Client: My target is a mannosyl-glycoprotein endo-beta-N-acetylglucosamidase-like domain-containing protein from a prokaryotic dsDNA virus, possibly just one domain.

The target sequence: MNYAQILNEAHEAGMVAGSAKVPAPMVVTERANPVDDSSEVKNQWVVPSGVCGFAYVITNEHGNGKFVKYLKSIGEGRKYYYGGHYAKYVREFGQSYEQKMAYADAYAQVLQNYGIKAYSDGRLD

My 64-residue starting minibinder: NRREEERLRRELLSLRRRLAEFAASEDGVDPAEHQAVIDRVLKVGAQLIIVIGEPVTVNIWFPN

Predicted starting complex, target first:
């Protein structure tokens, strides 16, 4: 099993998925009366980058297994607090949680297609 | 996820009511409590966007 080729395929799939994801905006409306939707809008703005956050791919392969040892050889494979090891910490797509998660989902799916135990996760900023 | 969406929308409504309590307060508004409610509105709004995959409008209020 060529892990370098698998991770490159996962990265390319991640880039396609992340690039195709269009973040949904949040519209923030300041109103004169906070419980009256007909009251004057004093200010309104749009969060243009969408929701900010972090995403990563976690592997549940054994820490002494070949995959985790390979990850460590390339600077990944750090233990995840809730179990498993980081296969990829998503640095792509700036602060966009939605794009980062789309990347991580596709990345994890490619690993799974090769029989590598992995899933995507993340957290909002 | 229908149940999570309903929970988040209910929390947004509760936060709007809290802002209305601030607006009605005769003794003014504690800036730290007000900021905490604003931060929570934005966080819940972000969570709702993630659950439904669509744009979300949230409503806030500031003292004059």
């Amino acid at each position: 099993m060529n892990y370098a080729q698998i991770l490159n395929e996962a990265h390319e799939a991640g880039m396609v998925a992340g690039s195709a994801k269009v973040p949904a905006p949040m519209v923030v409306t300041e109103r004169a009366n906070p419980v009256d939707d007909s009251s004057e809008v004093k200010n309104q703005w749009v969060v243009p980058s969408g929701v900010c956050g972090f995403a990563y791919v976690i592997t549940n392969e054994h820490g002494n297994g070949k995959f985790v040892k390979y990850l460590k050889s390339i600077g990944e494979g750090r233990k995840y607090y809730y179990g498993g090891h980081y296969a990829k910490y998503v640095r792509e797509f700036g602060q966009s949680y939605e794009q980062k998660m789309a990347y991580a989902d596709a990345y994890a799916q490619v690993l799974q297609n090769y029989g590598i135990k992995a899933y995507s996760d993340g957290r909002l900023d | 996820n229908r149940r999570e969406e309903e929970r988040l929308r209910r929390e947004l409504l509760s936060l709007r009511r809290r802002l209305a309590e601030f607006a009605a307060s005769e003794d003014g508004v504690d800036p730290a409590e007000h900021q905490a409610v604003i931060d929570r509105v934005l966080k819940v709004g972000a969570q709702l966007i993630i659950v439904i995959g669509e744009p979300v409008t949230v409503n806030i209020w500031f003292p004059n």

Where does it sit?

Consultant: It pairs a strand with the target's Val27 to Arg31. Its first helix meets the target loop around Pro34, and its second covers a largely hydrophobic patch including Met26, Val51 and Leu124. All structures and outcomes here are computed, not measured. We spell out binder residues and keep three-letter names for the target's.

Client: What about alanine 20 to serine, lysine 43 to arginine and alanine 46 to glutamate? The originals touch Val35, the Asp125 backbone and Val51, respectively.

Consultant: The variant scores far below the start. Positions 20 and 46 keep their partners, but arginine 43 hardly reaches Asp125, and glutamine 47 leaves Leu124. A charge against nonpolar Val51 may be costly.

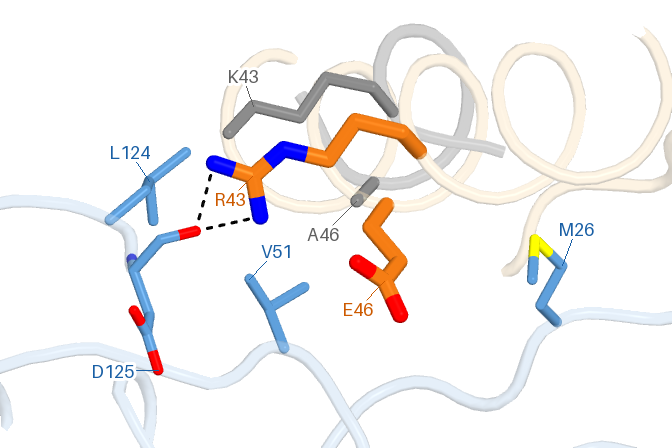
Alanine 46 to glutamate and lysine 43 to arginine near Val51 and Asp125, with old side chains gray, new ones orange and target residues blue. In every panel, a dashed line is a polar contact in that particular model; the text follows the consensus of the predictions, so the two can differ.

Client: And glycine 45 to alanine, glutamate 54 to arginine and isoleucine 60 to proline?

Consultant: The first two graze Met26 and Ala24. Isoleucine 60 rests against Val28, Glu30 and Trp45 and forms backbone hydrogen bonds with Thr29 and Arg31. This ranks far lower, with no reliable placement. Proline lacks an amide hydrogen, so it probably disrupts strand pairing.

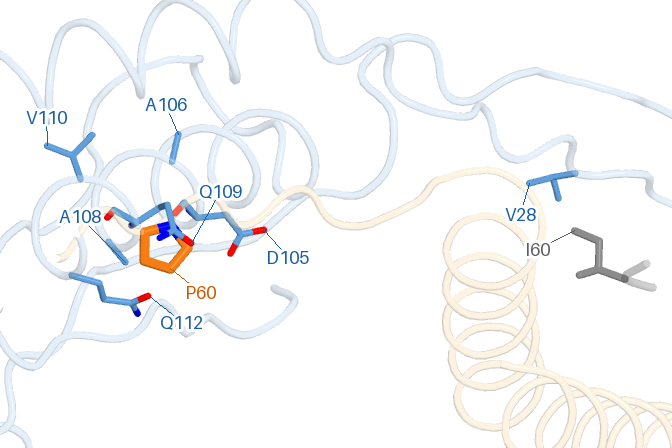
Isoleucine 60 to proline, overlaid on the earlier pose, with Val28, Asp105 and Gln109.

Client: Alanine 20 to lysine, glutamate 54 to aspartate and valine 56 to alanine?

Consultant: These sit by Val35, by Ala24, and backbone-paired with Pro25 and Val27. The modelled interaction gets much weaker, and the pose is too uncertain to explain why.

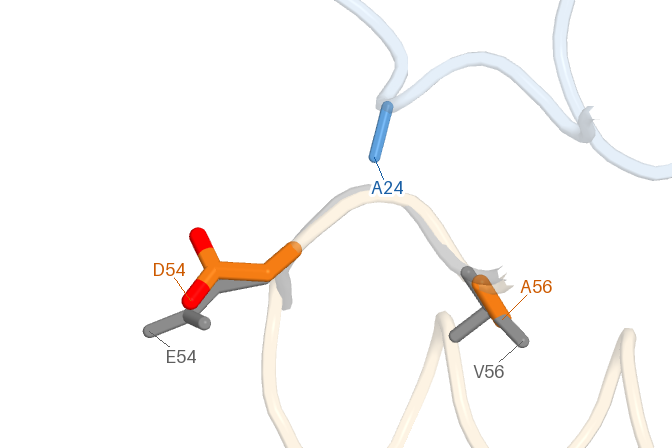
Valine 56 to alanine and glutamate 54 to aspartate, with Ala24.

Client: How about leucine 8 to alanine, arginine 17 to lysine and phenylalanine 62 to isoleucine?

Consultant: Leucine 8 has no steady partner, arginine 17 brushes Val35, and phenylalanine 62 lies against Glu30. The ranking hardly moves, so the start stays. Isoleucine still meets Glu30, suggesting that contact needs no ring.

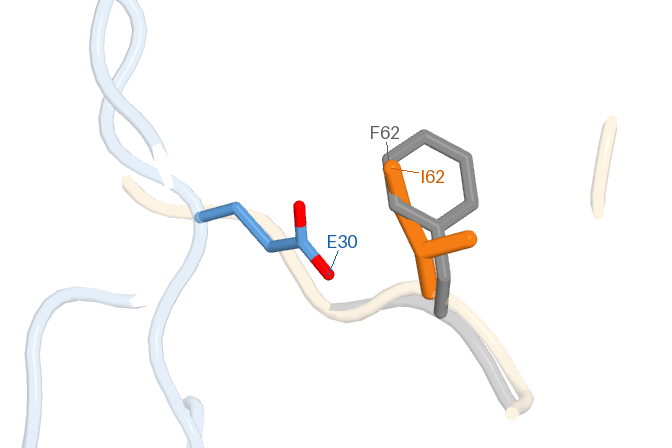
Phenylalanine 62 to isoleucine beside Glu30.

Client: Alanine 20 to leucine, isoleucine 49 to valine and glutamate 54 to arginine?

Consultant: Isoleucine 49 bridges Met26 and Val51, while the others border Val35 and Ala24. The variant is predicted to bind far more weakly and has no settled pose. Valine may underfill the patch, though no swap is isolated.

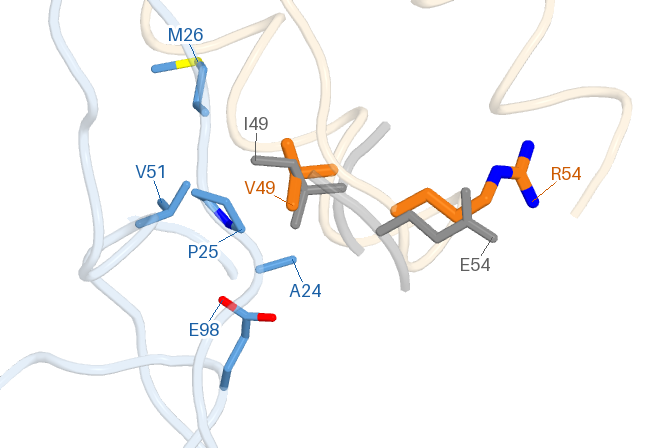
Isoleucine 49 to valine and glutamate 54 to arginine, with Ala24, Met26 and Val51.

Client: What of leucine 19 to arginine, alanine 23 to serine and threonine 57 to alanine?

Consultant: Leucine 19 covers Pro34, alanine 23 has no steady contact, and threonine 57 meets Val27. The set is predicted to destabilize the complex greatly, leaving its geometry unclear. Lost nonpolar packing is a plausible cause.

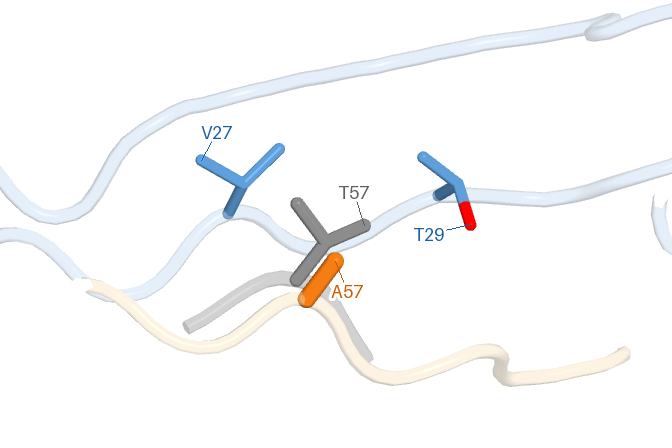
Threonine 57 to alanine near Val27 and Thr29.

Client: Arginine 16 to serine, valine 58 to tyrosine and isoleucine 60 to tryptophan?

Consultant: Arginine 16 hydrogen-bonds to the Pro34 backbone, touches Val35 and forms a salt bridge with Asp37. The two strand residues share Val28. This scores far below the start, without a trustworthy pose. Serine cannot make that bridge, and large rings may crowd the strands.

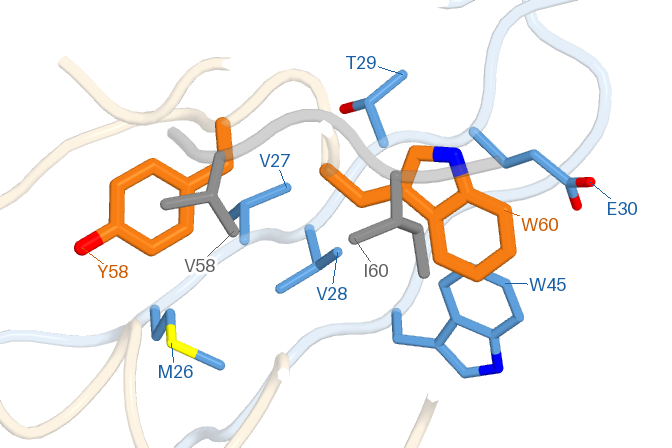
Isoleucine 60 to tryptophan and valine 58 to tyrosine, with Met26, Val28 and Trp45.

Client: And alanine 46 to methionine, isoleucine 49 to lysine and phenylalanine 62 to tryptophan? The first two share Val51, and the third meets Glu30.

Consultant: It ranks lower. Methionine adds Met26, and lysine 49 bonds to the Ala24 backbone and Glu98 but gives up Val51. Lysine 43 also loses its Asp125 bond. The new polar contacts may not repay partly burying a charge.

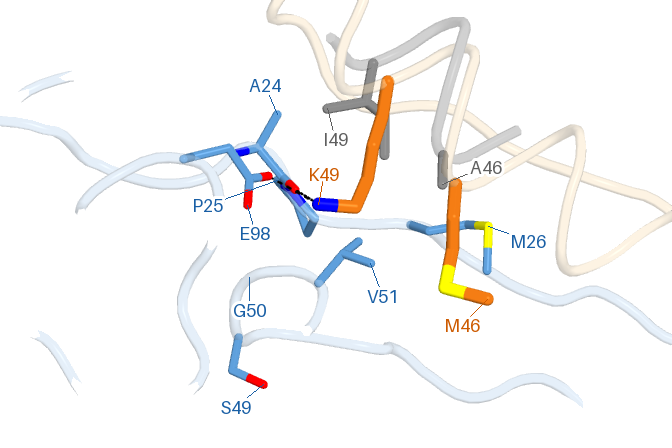
Isoleucine 49 to lysine and alanine 46 to methionine, with Ala24, Met26, Val51 and Glu98.

Client: Arginine 17 to tyrosine, lysine 43 to phenylalanine and alanine 46 to serine? Their neighbors are Val35, Asp125 and Val51.

Consultant: Predicted binding is about level, so the start remains the best design so far. Tyrosine leans on Val35, phenylalanine on Leu124 and serine on Val51, while leucine 42 loses Met26 and glutamine 47 loses Leu124. Gains and losses perhaps cancel.

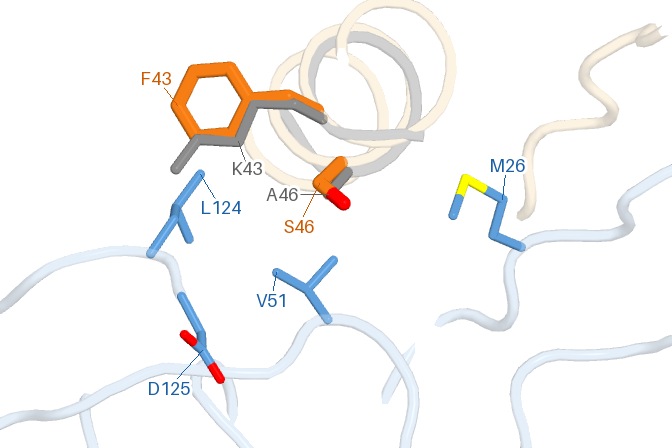
Alanine 46 to serine and lysine 43 to phenylalanine, with Val51, Leu124 and Asp125.

Client: What about alanine 20 to arginine, alanine 23 to asparagine and valine 58 to leucine?

Consultant: Alanine 20 touches Val35, alanine 23 lacks a partner, and valine 58 meets Met26 and Val28. The modelled interaction gets stronger, and all three swaps carry forward. Asparagine hydrogen-bonds to the Ala32 backbone, arginine retains Val35, and leucine keeps Val28 and its strand pairing. The new bond or leucine's fit may outweigh some contacts lost elsewhere.

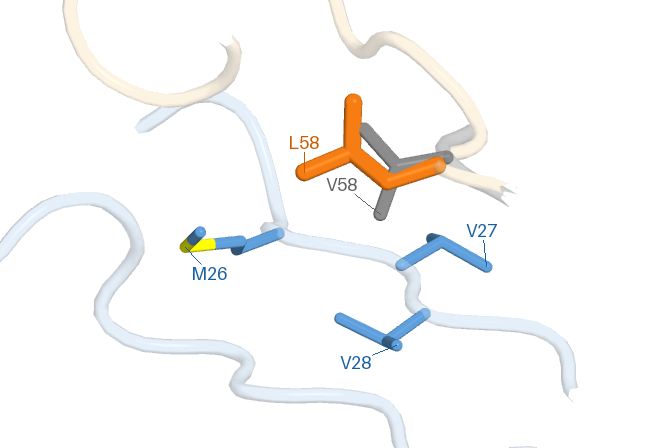
Valine 58 to leucine beside Met26, Val27 and Val28.

Client: From there, arginine 17 to isoleucine, valine 56 to glycine and leucine 58 to glutamine?

Consultant: The first two only skim the target, whereas leucine 58 sits against Val28. This scores far below the best design so far and cannot be placed reliably. A floppier loop and a polar strand residue could both contribute.

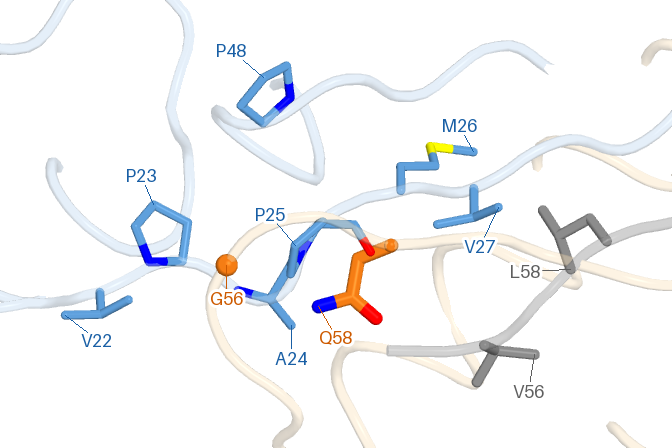
Leucine 58 to glutamine and valine 56 to glycine, overlaid on the earlier pose, with Pro25, Met26 and Val27.

Client: Asparagine 23 to valine, alanine 46 to tyrosine and leucine 58 to valine? They currently contact Ala32, Val51 and Val28.

Consultant: It is predicted to bind much more weakly, in an uncertain orientation. Valine's side chain cannot hydrogen-bond to Ala32, and tyrosine is probably too bulky at 46.

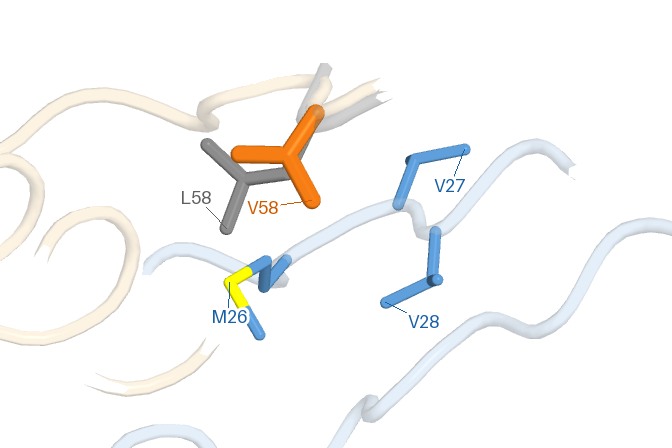
Leucine 58 to valine beside Met26, Val27 and Val28.

Client: And arginine 16 to lysine, leucine 58 to valine and phenylalanine 62 to arginine? Their partners include Asp37, Val28 and Glu30.

Consultant: The modelled interaction gets weaker. Arginine 62 gains a salt bridge with Glu30 and valine 56 regains backbone pairing, but lysine 16 keeps only packing against Pro34. Arginine's longer reach and extra hydrogen-bond donors may matter there.

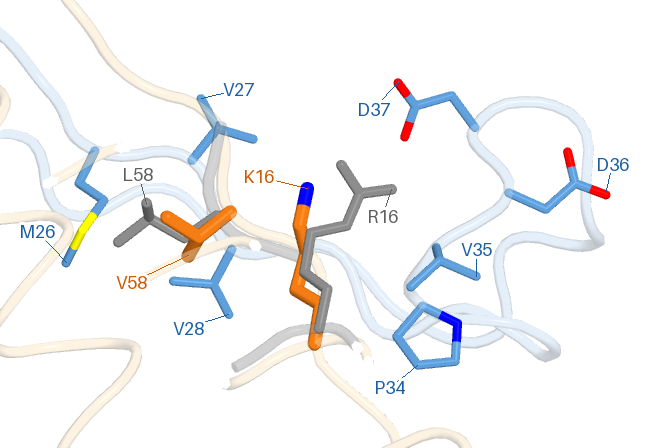
Leucine 58 to valine and arginine 16 to lysine, with Val28, Pro34 and Asp37.

Client: How about arginine 20 to alanine, leucine 42 to valine and isoleucine 60 to valine?

Consultant: Arginine 20 touches Val35, leucine 42 meets Met26 and Val28, and isoleucine 60 spans Val28, Glu30 and Trp45. Together the swaps are predicted to stabilize the complex, giving a new best design so far. Valine 42 only grazes Met26, and valine 60 loses Trp45 but stays paired. Glutamine 47 regains Leu124 and asparagine 59 settles against Arg31, so smaller side chains may let the binder seat better.

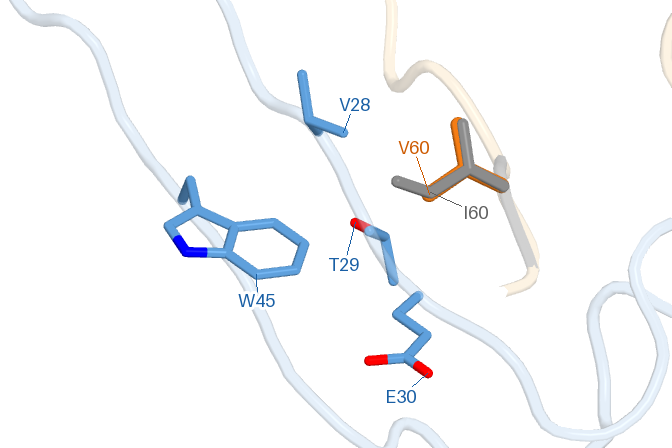
Isoleucine 60 to valine, with Val28, Glu30 and Trp45.

Client: Alanine 46 to glutamine, proline 55 to alanine and valine 56 to glutamate?

Consultant: Alanine 46 meets Val51, proline 55 rests on Ala24 and Pro25, and valine 56 brushes Val27. This ranks far lower, with no dependable pose. Crowding at 46 or lost loop rigidity might be responsible.

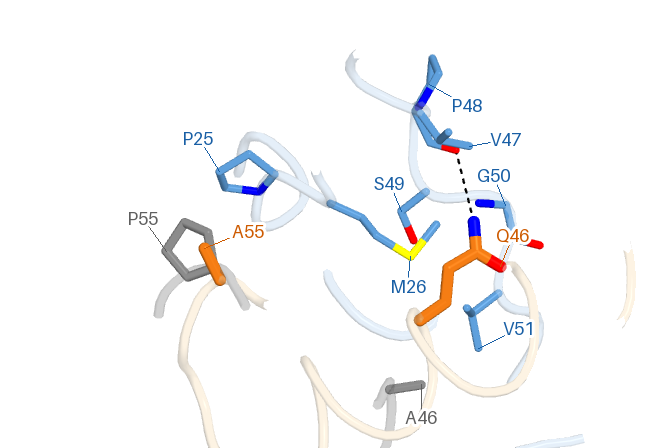
Alanine 46 to glutamine and proline 55 to alanine, with Pro25, Met26 and Val51.

Client: Valine 56 to tryptophan, leucine 58 to methionine and tryptophan 61 to glutamine?

Consultant: Valine 56 skims Val27, leucine 58 covers Met26 and Val28, and tryptophan 61 lies on Pro34. The variant scores far below the best design so far. Its position is unresolved, but uncovering Pro34 could contribute.

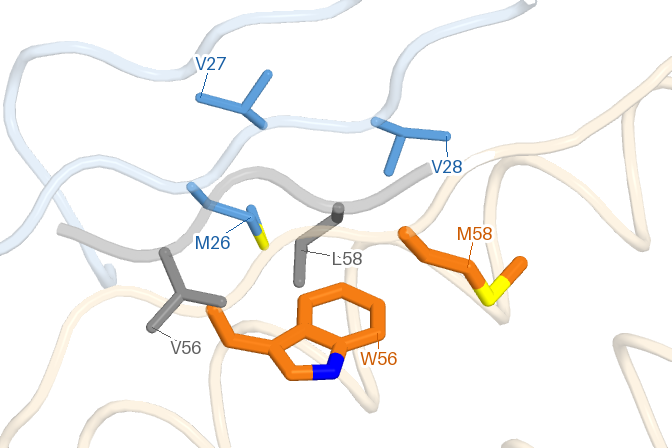
Leucine 58 to methionine and valine 56 to tryptophan, with Met26, Val27 and Val28.

Client: Which design leads overall?

Consultant: The one carrying alanine 23 to asparagine, leucine 42 to valine, valine 58 to leucine and isoleucine 60 to valine. It ranks far higher than the start, with a confidently predicted interface.

Its sequence: NRREEERLRRELLSLRRRLAEFNASEDGVDPAEHQAVIDRVVKVGAQLIIVIGEPVTLNVWFPN

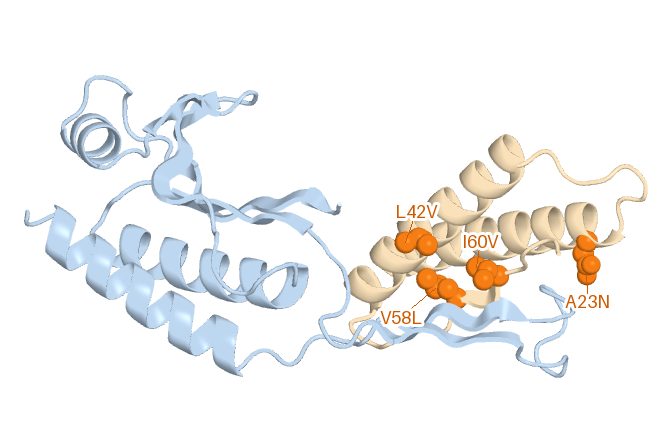
The final complex, with the target pale blue, the binder pale orange and side chains that differ from the start as orange spheres.

Client: So what does this target want?

Consultant: Because the swaps come in groups, single-position preferences are inferences. The predictions favor a strand paired with Val27, Thr29 and Arg31, with moderate aliphatic side chains over Val28: leucine at 58 and valine at 60. At the target loop, they favor arginine 16 for Asp37, asparagine 23 for the Ala32 backbone, and hydrophobic leucine 19 and tryptophan 61 around Pro34. Over Val51, they favor a small residue at 46 beside isoleucines 49 and 50.

They disfavor variants with bulk or charge at 46, lysine at 49, proline at 60, large rings at 58 or 60, or replacements for proline 55 and valine 56. Adding a salt bridge does not ensure tighter predicted binding when existing contacts are lost.